The target is a dUTPase from Bacillaceae, or possibly one domain of it.

Target sequence: MNIAKMYEAQKALRDRINYQGKDRYEKLVLALMVEIGEASNEWRGFKFWSQDQEPRRKKLLEELVDVLHFMLEVGIESGYRKTDWKMGYVEETITRQFSEMFVLASELIVEFEKERVHIGLVSYFIGLIKMLGFTWGEVEEAYFAKNKVNHERQDGGY

The 65-residue starting minibinder: GVDPALLRRFRRLKAEVDAWAARPDNDLLGNPEFQELFTAYRRALREVRRQAYGFGAPPTERWVA

Structure prediction before any mutation:
Amino acid sequence: MNIAKMYEAQKALRDRINYQGKDRYEKLVLALMVEIGEASNEWRGFKFWSQDQEPRRKKLLEELVDVLHFMLEVGIESGYRKTDWKMGYVEETITRQFSEMFVLASELIVEFEKERVHIGLVSYFIGLIKMLGFTWGEVEEAYFAKNKVNHERQDGGY
Amino acid sequence: GVDPALLRRFRRLKAEVDAWAARPDNDLLGNPEFQELFTAYRRALREVRRQAYGFGAPPTERWVA
């Protein structure tokens, strides 16, 4: 239900931006990988060399919303629109969860059968949200708030 | 080297996941039959990676609500 609304909101923003380049798909996949990295940086728990390893929860939520944004964008571009985001799949550690999401995102470049990869990304993203101690409600609220800001940027000639 | 029997099982499981993913229906992640298949696929993949590259802990992946 709410996933369907997210796809519709994402599609509306996509149509407003109206990027026509032939490299749209590959740029979206790169953006997805970048945002997974930004989220891991705000989680901070892999930084064994640092004394500052505690997550920055507000910023981490913002980066997780950016991951979701590009997962939806890549899905629209590749024809993956399934809305059954009901269960998460988790690795033994948050480090492995992030690392596997990087692997899955990169497979969107090379795999012919992209639907299996999208299913993996969705299930790992839901799993990641739960591992990090967020509710789907928090992510959903933040997504629509960010989508509203993105529309306002288009209104202002961003 | 990867055990040939493991590699055949991994390839079969991957193809089965692809077949499920190609279905037009909208209820995969909540489906226990798919969840069991996907778990078997992911665990086989990890074991292939472990045998091929020598890294990774034994699989402990699970589904969460």
């Amino acid at each position: 239900m709410n996933i369907a609304k997210m796809y519709e909101a994402q599609k509306a923003l996509r149509d407003r931006i109206n990027y026509q380049g032939k490299d749209r798909y590959e740029k979206l996949v790169l953006a997805l990988m970048v945002e997974i990295g930004e989220a891991s940086n705000e989680w901070r728990g892999f930084k064994f060399w640092s004394q500052d390893q505690e997550p920055r929860r507000k910023k981490l939520l913002e980066e997780l919303v950016d991951v979701l944004h590009f997962m939806l964008e890549v899905g629209i571009e590749s024809g993956y629109r399934k809305t059954d985001w009901k269960m998460g799949y988790v690795e033994e550690t948050i480090t492995r969860q992030f690392s596997e999401m990087f692997v899955l995102a990169s497979e969107l470049i090379v795999e012919f059968e992209k639907e299996r990869v999208h299913i993996g990304l969705v299930s790992y993203f839901i799993g990641l949200i739960k591992m990090l101690g967020f509710t789907w409600g928090e992510v959903e609220e933040a997504y629509f708030a960010k989508n509203k800001v993105n529309h306002e940027r288009q209104d202002g000639g961003y | 080297g990867v055990d040939p029997a493991l590699l055949r099982r991994f390839r079969r499981l991957k193809a089965e996941v692809d077949a499920w993913a190609a279905r037009p229906d909208n209820d995969l992640l909540g489906n226990p039959e798919f969840q069991e298949l996907f778990t078997a696929y992911r665990r086989a993949l990890r074991e292939v990676r472990r045998q091929a590259y020598g890294f990774g802990a034994p699989p402990t992946e699970r589904w969460v609500a």

The site combines target helices bearing E100, E107, R116, I119 and Y124, a strand from G88 to E91, and a loop from K82 to M87. Residues numbered up to 65 are the binder's, and higher numbers are the target's. All structures and binding outcomes here are computed, not measured. Each mutant is compared with the reference, the best design so far.

Binder K14 lies against target R116, while loop residue P59 has no steady contact. Could you say whether K14->R/P59->H favours binding?

Result: Yes, it is predicted to, and it becomes the reference. R14 stays against R116 and H59 grazes E91 and R96. The gain may be indirect, since binder R49 now pairs with E107 and E61 hydrogen-bonds to Y89 and Y124.

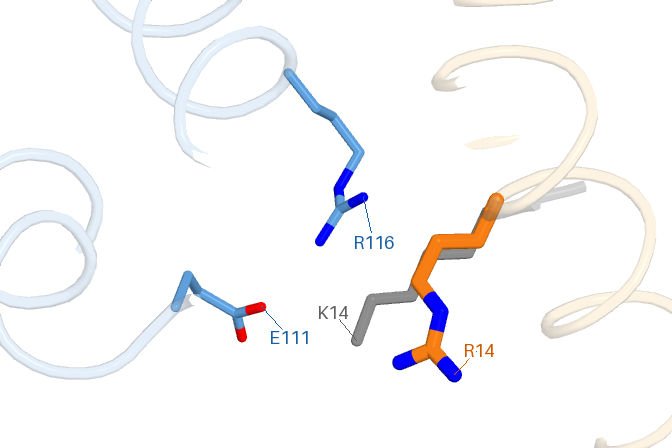
K14->R near target E111 and R116, with the old side chain gray, the new orange and target residues blue. Each close-up shows one of several predicted models, with close polar atoms joined by dashes; a bond that most other predictions lack is treated as absent in the text.

Binder D18 pairs with R116 but sits near E113, L45 has no steady contact, and E61 hydrogen-bonds to Y89 and Y124 beside E91. What happens with D18->S/L45->R/E61->A?

Result: Predicted binding improves, making this the reference. S18 hydrogen-bonds to E113 and R116, R45 forms salt bridges with E100 and E107, and A61 rests against Y89 and E91. Shedding acids and adding a base probably suits this acidic surface.

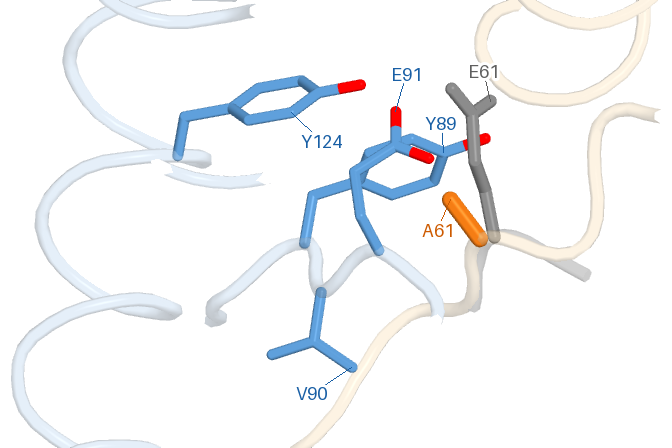
E61->A beside target Y89, E91 and Y124.

On the binder's second helix, Y41 hydrogen-bonds to R116, while R42 pairs with E100 and contacts Y89 and Y124. How should Y41->Q/R42->L rank?

Result: Below the reference, by prediction. Q41 lets go of R116, and L42 keeps only nonpolar contact with the tyrosines. Either loss could be responsible.

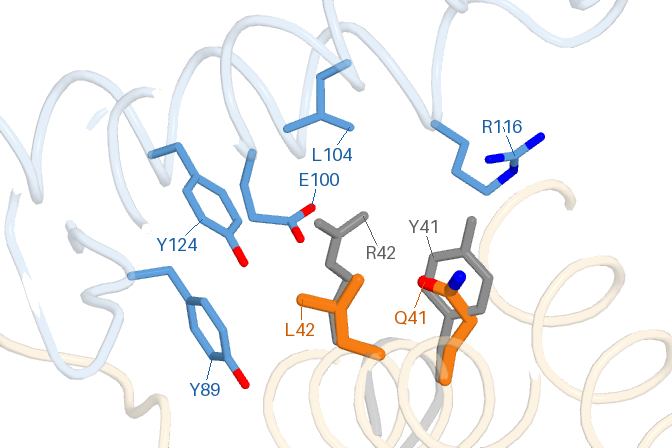
Y41->Q/R42->L with target Y89, E100, R116 and Y124.

Binder R14 touches R116, and strand residue V64 rests against G88, V90 and K130. What follows from R14->K/V64->A?

Result: Much weaker predicted engagement. K14 gains a salt bridge to E111. A64 keeps its backbone bond but loses packing against G88 and K130, making the smaller side chain the likelier cause.

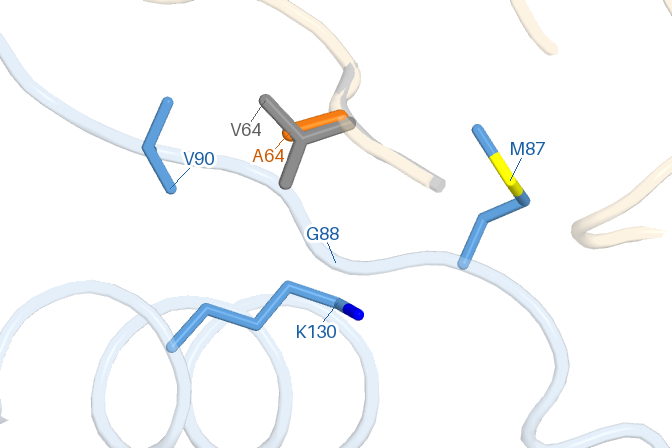
V64->A beside target G88, V90 and K130.

Binder A21 contacts K82, E115 and I119, and F38 lies over Y89 and G120. Is A21->V/F38->L favourable?

Result: No, it is predicted to be very unfavourable, with no reliable bound structure. Valine may crowd its neighbours, or leucine may fail to replace the ring's broad surface.

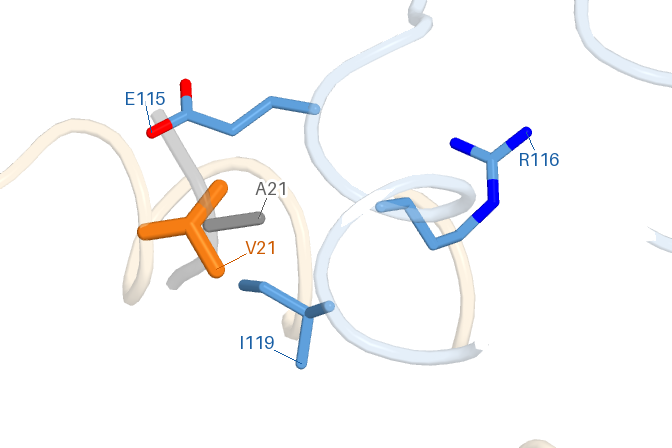
A21->V near target E115, R116 and I119.

Binder R49 pairs with E100, and A61 touches Y89 and E91. What happens with R49->H/A61->I?

Result: Predicted binding weakens. I61 finds no new partner, H49 loses E100, and R45 and R46 also lose salt bridges. Disrupting this charged cluster plausibly explains the drop.

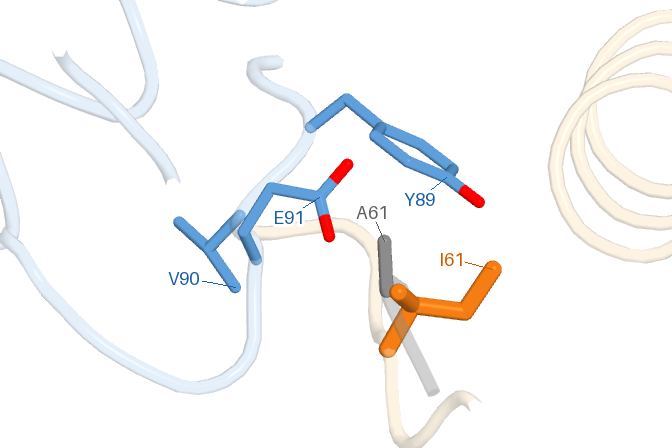
A61->I beside target Y89, V90 and E91.

Binder A21 sits by K82, E115 and I119, while R46 pairs with E91 and E100 near like-charged R96. Where does A21->V/R46->H rank?

Result: Level with the reference in the prediction, so it is not kept. V21 preserves alanine's contacts and H46 disengages. R46 looks dispensable, and valine's acceptance here points to F38->L as the earlier problem.

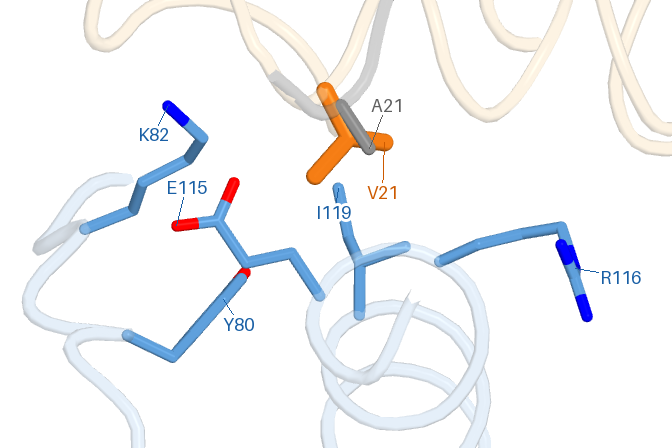
A21->V with target K82, E115 and I119.

Binder H59 hydrogen-bonds to Y89, and R62 pairs its backbone with V90. What is the consequence of H59->K/R62->M?

Result: Engagement is expected to be far weaker, and no trustworthy pose emerges. Both changes could disturb the strand pairing, but their effects cannot be separated.

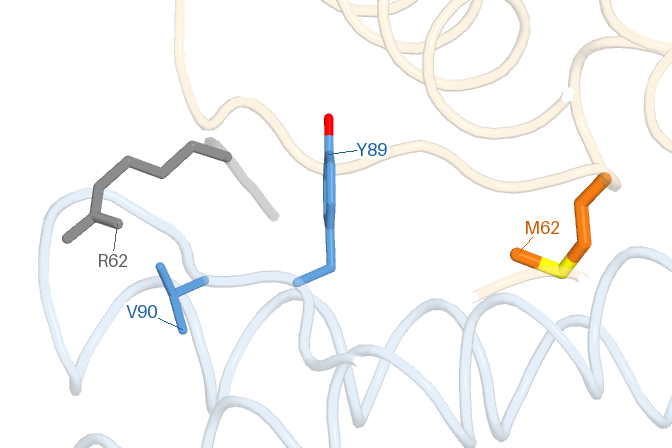
R62->M, overlaid on the reference pose, by target Y89 and V90.

Binder W63 spans M87, G88, Y89 and S123, and terminal A65 contacts M87 and K130. Would W63->G/A65->Y help?

Result: No, predicted binding falls sharply, leaving the binder's placement uncertain. Glycine removes a large ring and loosens a strand, though tyrosine's bulk may also interfere.

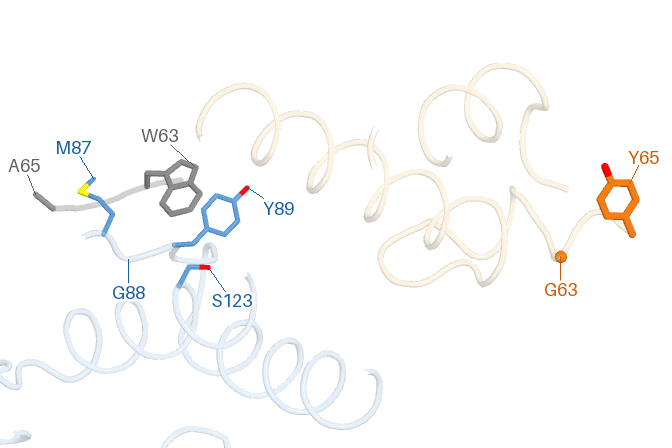
W63->G/A65->Y, overlaid on the reference pose, by target M87, G88, Y89 and S123.

Binder R42 contacts Y89, E100 and Y124, and T60 hydrogen-bonds to E92. What if we choose R42->K/T60->N?

Result: Predicted binding is roughly unchanged, and the reference stays. K42 keeps the packing and salt bridge, while N60 still bonds to E92. Arginine's lost hydrogen bond to Y124 seems expendable.

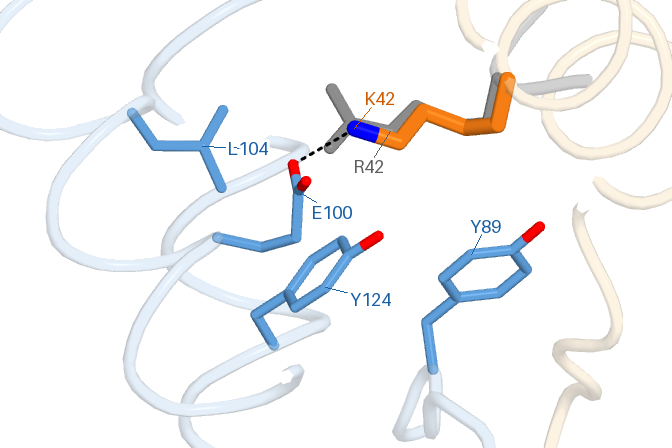
R42->K among target Y89, E100 and Y124.

Binder L29 bonds through its backbone to D84, R42 reaches E100 and the tyrosines, and R62 lies against V90. How does L29->Y/R42->K/R62->A rank?

Result: Far below the reference, as modelled. Y29 reaches Y80, W85, M87, I119 and V122 but gives up the D84 bond. K42 retains only Y89, and A62 only its backbone pairing. New contacts apparently cannot offset those displaced.

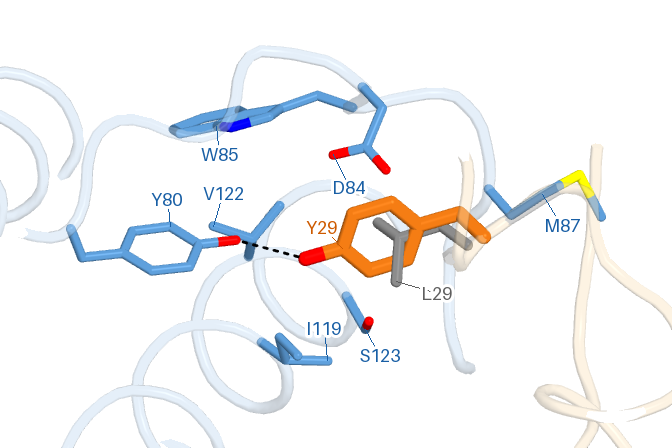
L29->Y near target Y80, D84, W85, M87, I119 and V122.

Binder R23 bonds through its backbone to K82, and H59 leans on Y89. What should we expect of R23->L/H59->Y?

Result: Probably weaker engagement, the prediction says. Both replacements keep their partners, so the contacts offer little explanation.

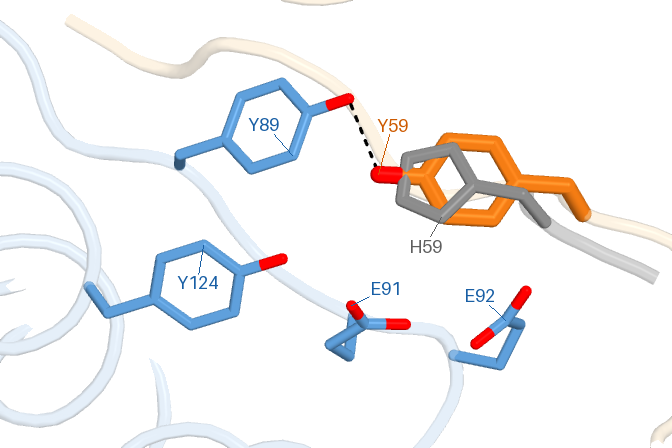
H59->Y beside target Y89 and E91.

Binder P58 grazes R96, and R62 pairs with V90. Is P58->M/R62->L favourable?

Result: No, it is computed to be much worse. M58 now brushes V103, and L62 leaves V90 to brush S99. This segment seems to have slipped, perhaps because proline was holding the loop's shape.

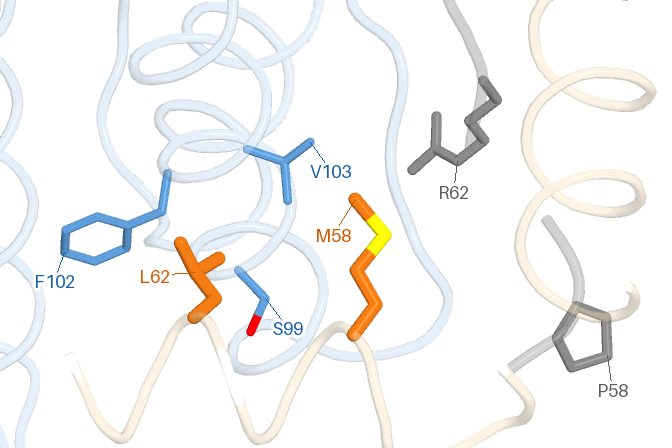
P58->M/R62->L near target S99, F102 and V103, with the old binder overlaid on the new pose.

Binder Q35 brushes M87, T60 bonds to E92, and R62 pairs with V90. What happens with Q35->Y/T60->K/R62->V?

Result: Predicted binding gets much weaker. Without a dependable pose, contacts cannot show which change is responsible.

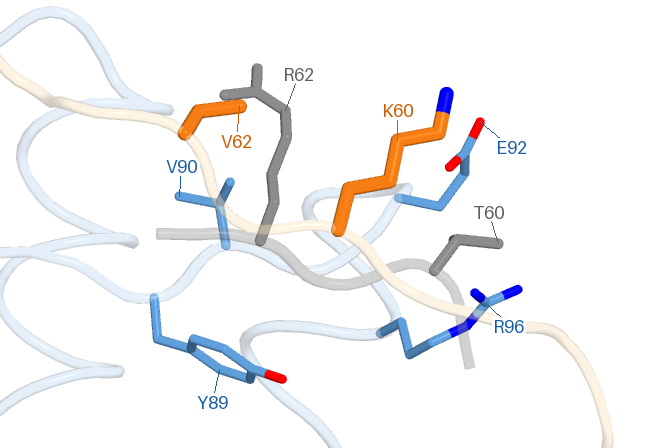
T60->K/R62->V, overlaid on the reference pose, by target V90, E92 and R96.

Binder R42 lies against Y89 and Y124 and pairs with E100, while T60 bonds to E92. Where does R42->M/T60->K rank?

Result: Above the reference in the prediction, so it takes over. M42 fits against Y89, E100 and Y124, suggesting that a long, unbranched side chain matters more here than charge. K60 forms a salt bridge and a backbone bond with E92, probably extending the strand pairing. Either change may supply the gain.

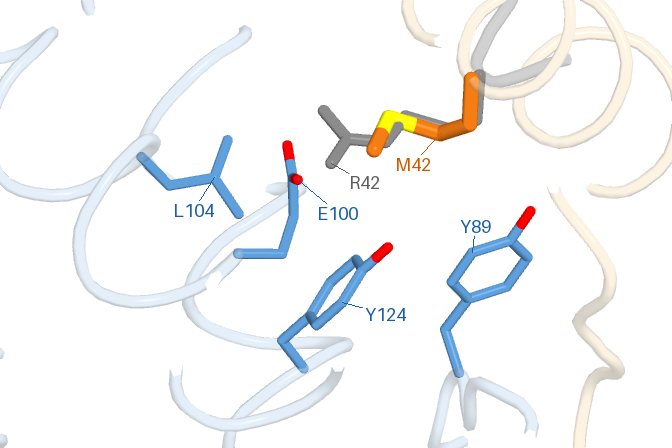
R42->M among target Y89, E100 and Y124.

Binder L29 contacts D84 and S123, and A61 touches Y89. What follows from L29->I/A61->P?

Result: Weaker predicted engagement. I29 shifts toward M87, I119 and V122. P61 still touches Y89, but K60 loses its backbone bond to E92, plausibly because proline distorts the strand.

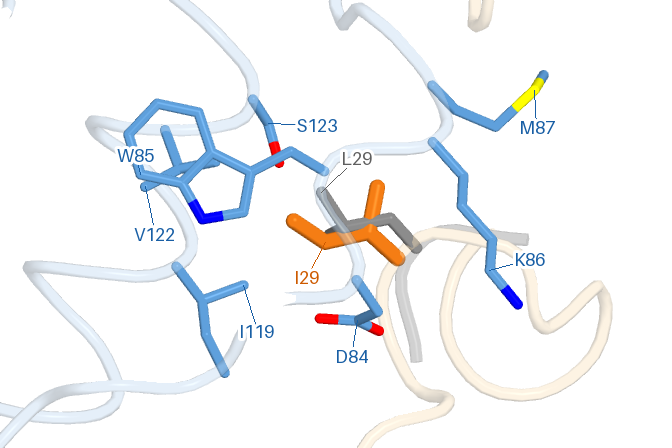
L29->I near target D84, M87, I119 and V122.

Binder R49 pairs with E100, A61 touches Y89, and R62 lies along V90. Would R49->K/A61->V/R62->E be favourable?

Result: No, it is predicted to be strongly unfavourable. K49 loses the salt bridge, V61 adds V90 and E91, and H59 no longer rests against Y89. E62 keeps its pairing, but its charge may suit the region near E91 and E92 poorly.

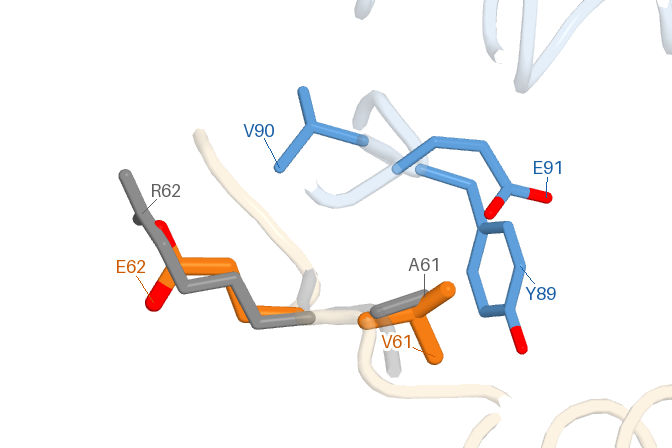
A61->V/R62->E along target Y89, V90 and E91.

Binder R23 and N26 hold the target loop at K82 and T83, and A61 touches Y89. What happens with R23->L/N26->S/A61->F?

Result: Predicted binding weakens. L23 keeps its backbone bond, but S26 bonds to K82 in place of T83. F61 touches Y89 while H59 loses its packing there, hinting at crowding.

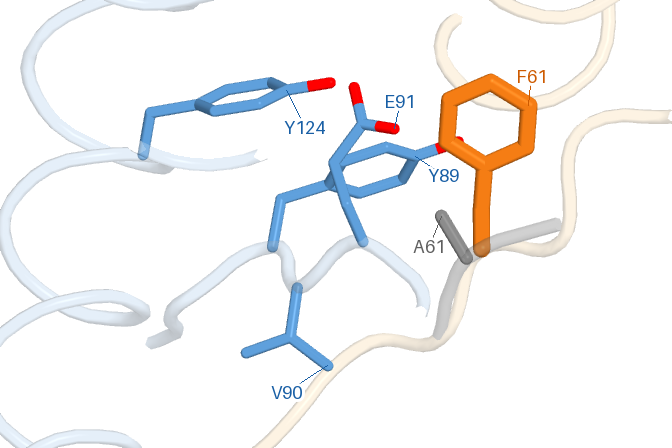
A61->F beside target Y89, V90, E91 and Y124.

Binder R46 pairs with E91 and E100, A57 grazes R96, and R62 lies along V90. How should R46->Q/A57->I/R62->L rank?

Result: Level with the reference, by prediction, and it is not kept. Q46 gives up its salt bridges, I57 settles against R96, and L62 retains the backbone bond to V90. Arginine at 62 is therefore not always required, although I57 may be compensating.

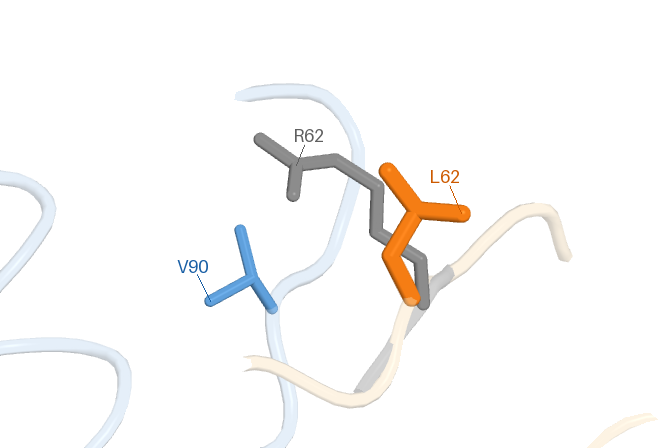
R62->L beside target V90.

The best design carries K14->R/D18->S/R42->M/L45->R/P59->H/T60->K/E61->A. It is predicted to bind far better than the start, with a confidently modelled interface.

Its sequence: GVDPALLRRFRRLRAEVSAWAARPDNDLLGNPEFQELFTAYMRARREVRRQAYGFGAPHKARWVA

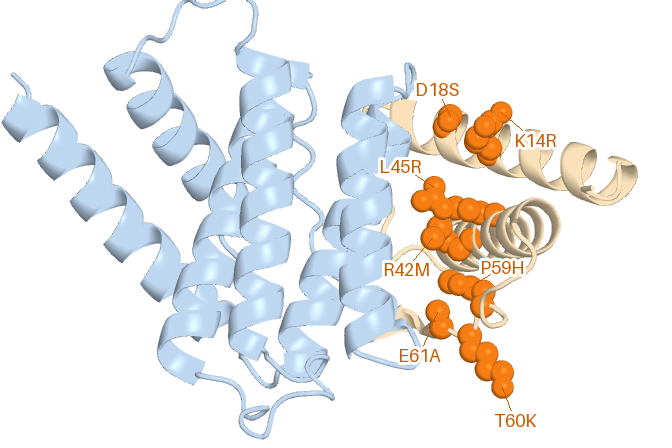
The final complex, with the target pale blue, the binder pale orange and changed side chains as orange spheres.

The predictions favour a binder strand paired with target G88 to E92, with lysine at 60, a small residue at 61, tryptophan at 63 and valine at 64. Arginine is the safest choice at 62, since most mutants replacing it fare far worse. On the second helix, they favour aromatic rings at 38 and 41, methionine at 42, and arginines at 45 and 49 facing the target's acidic E100 and E107 patch. S18 suits the mixed charges of E113 and R116, while N26 and L29 hold the target loop. Positions 21 and 46 appear more forgiving.

The predictions argue against acids near target E91, bulk or proline at binder position 61, shrinking 63 or 64, and giving up backbone hydrogen bonds for extra side-chain contact. Because every mutant combines changes, these preferences remain inferences.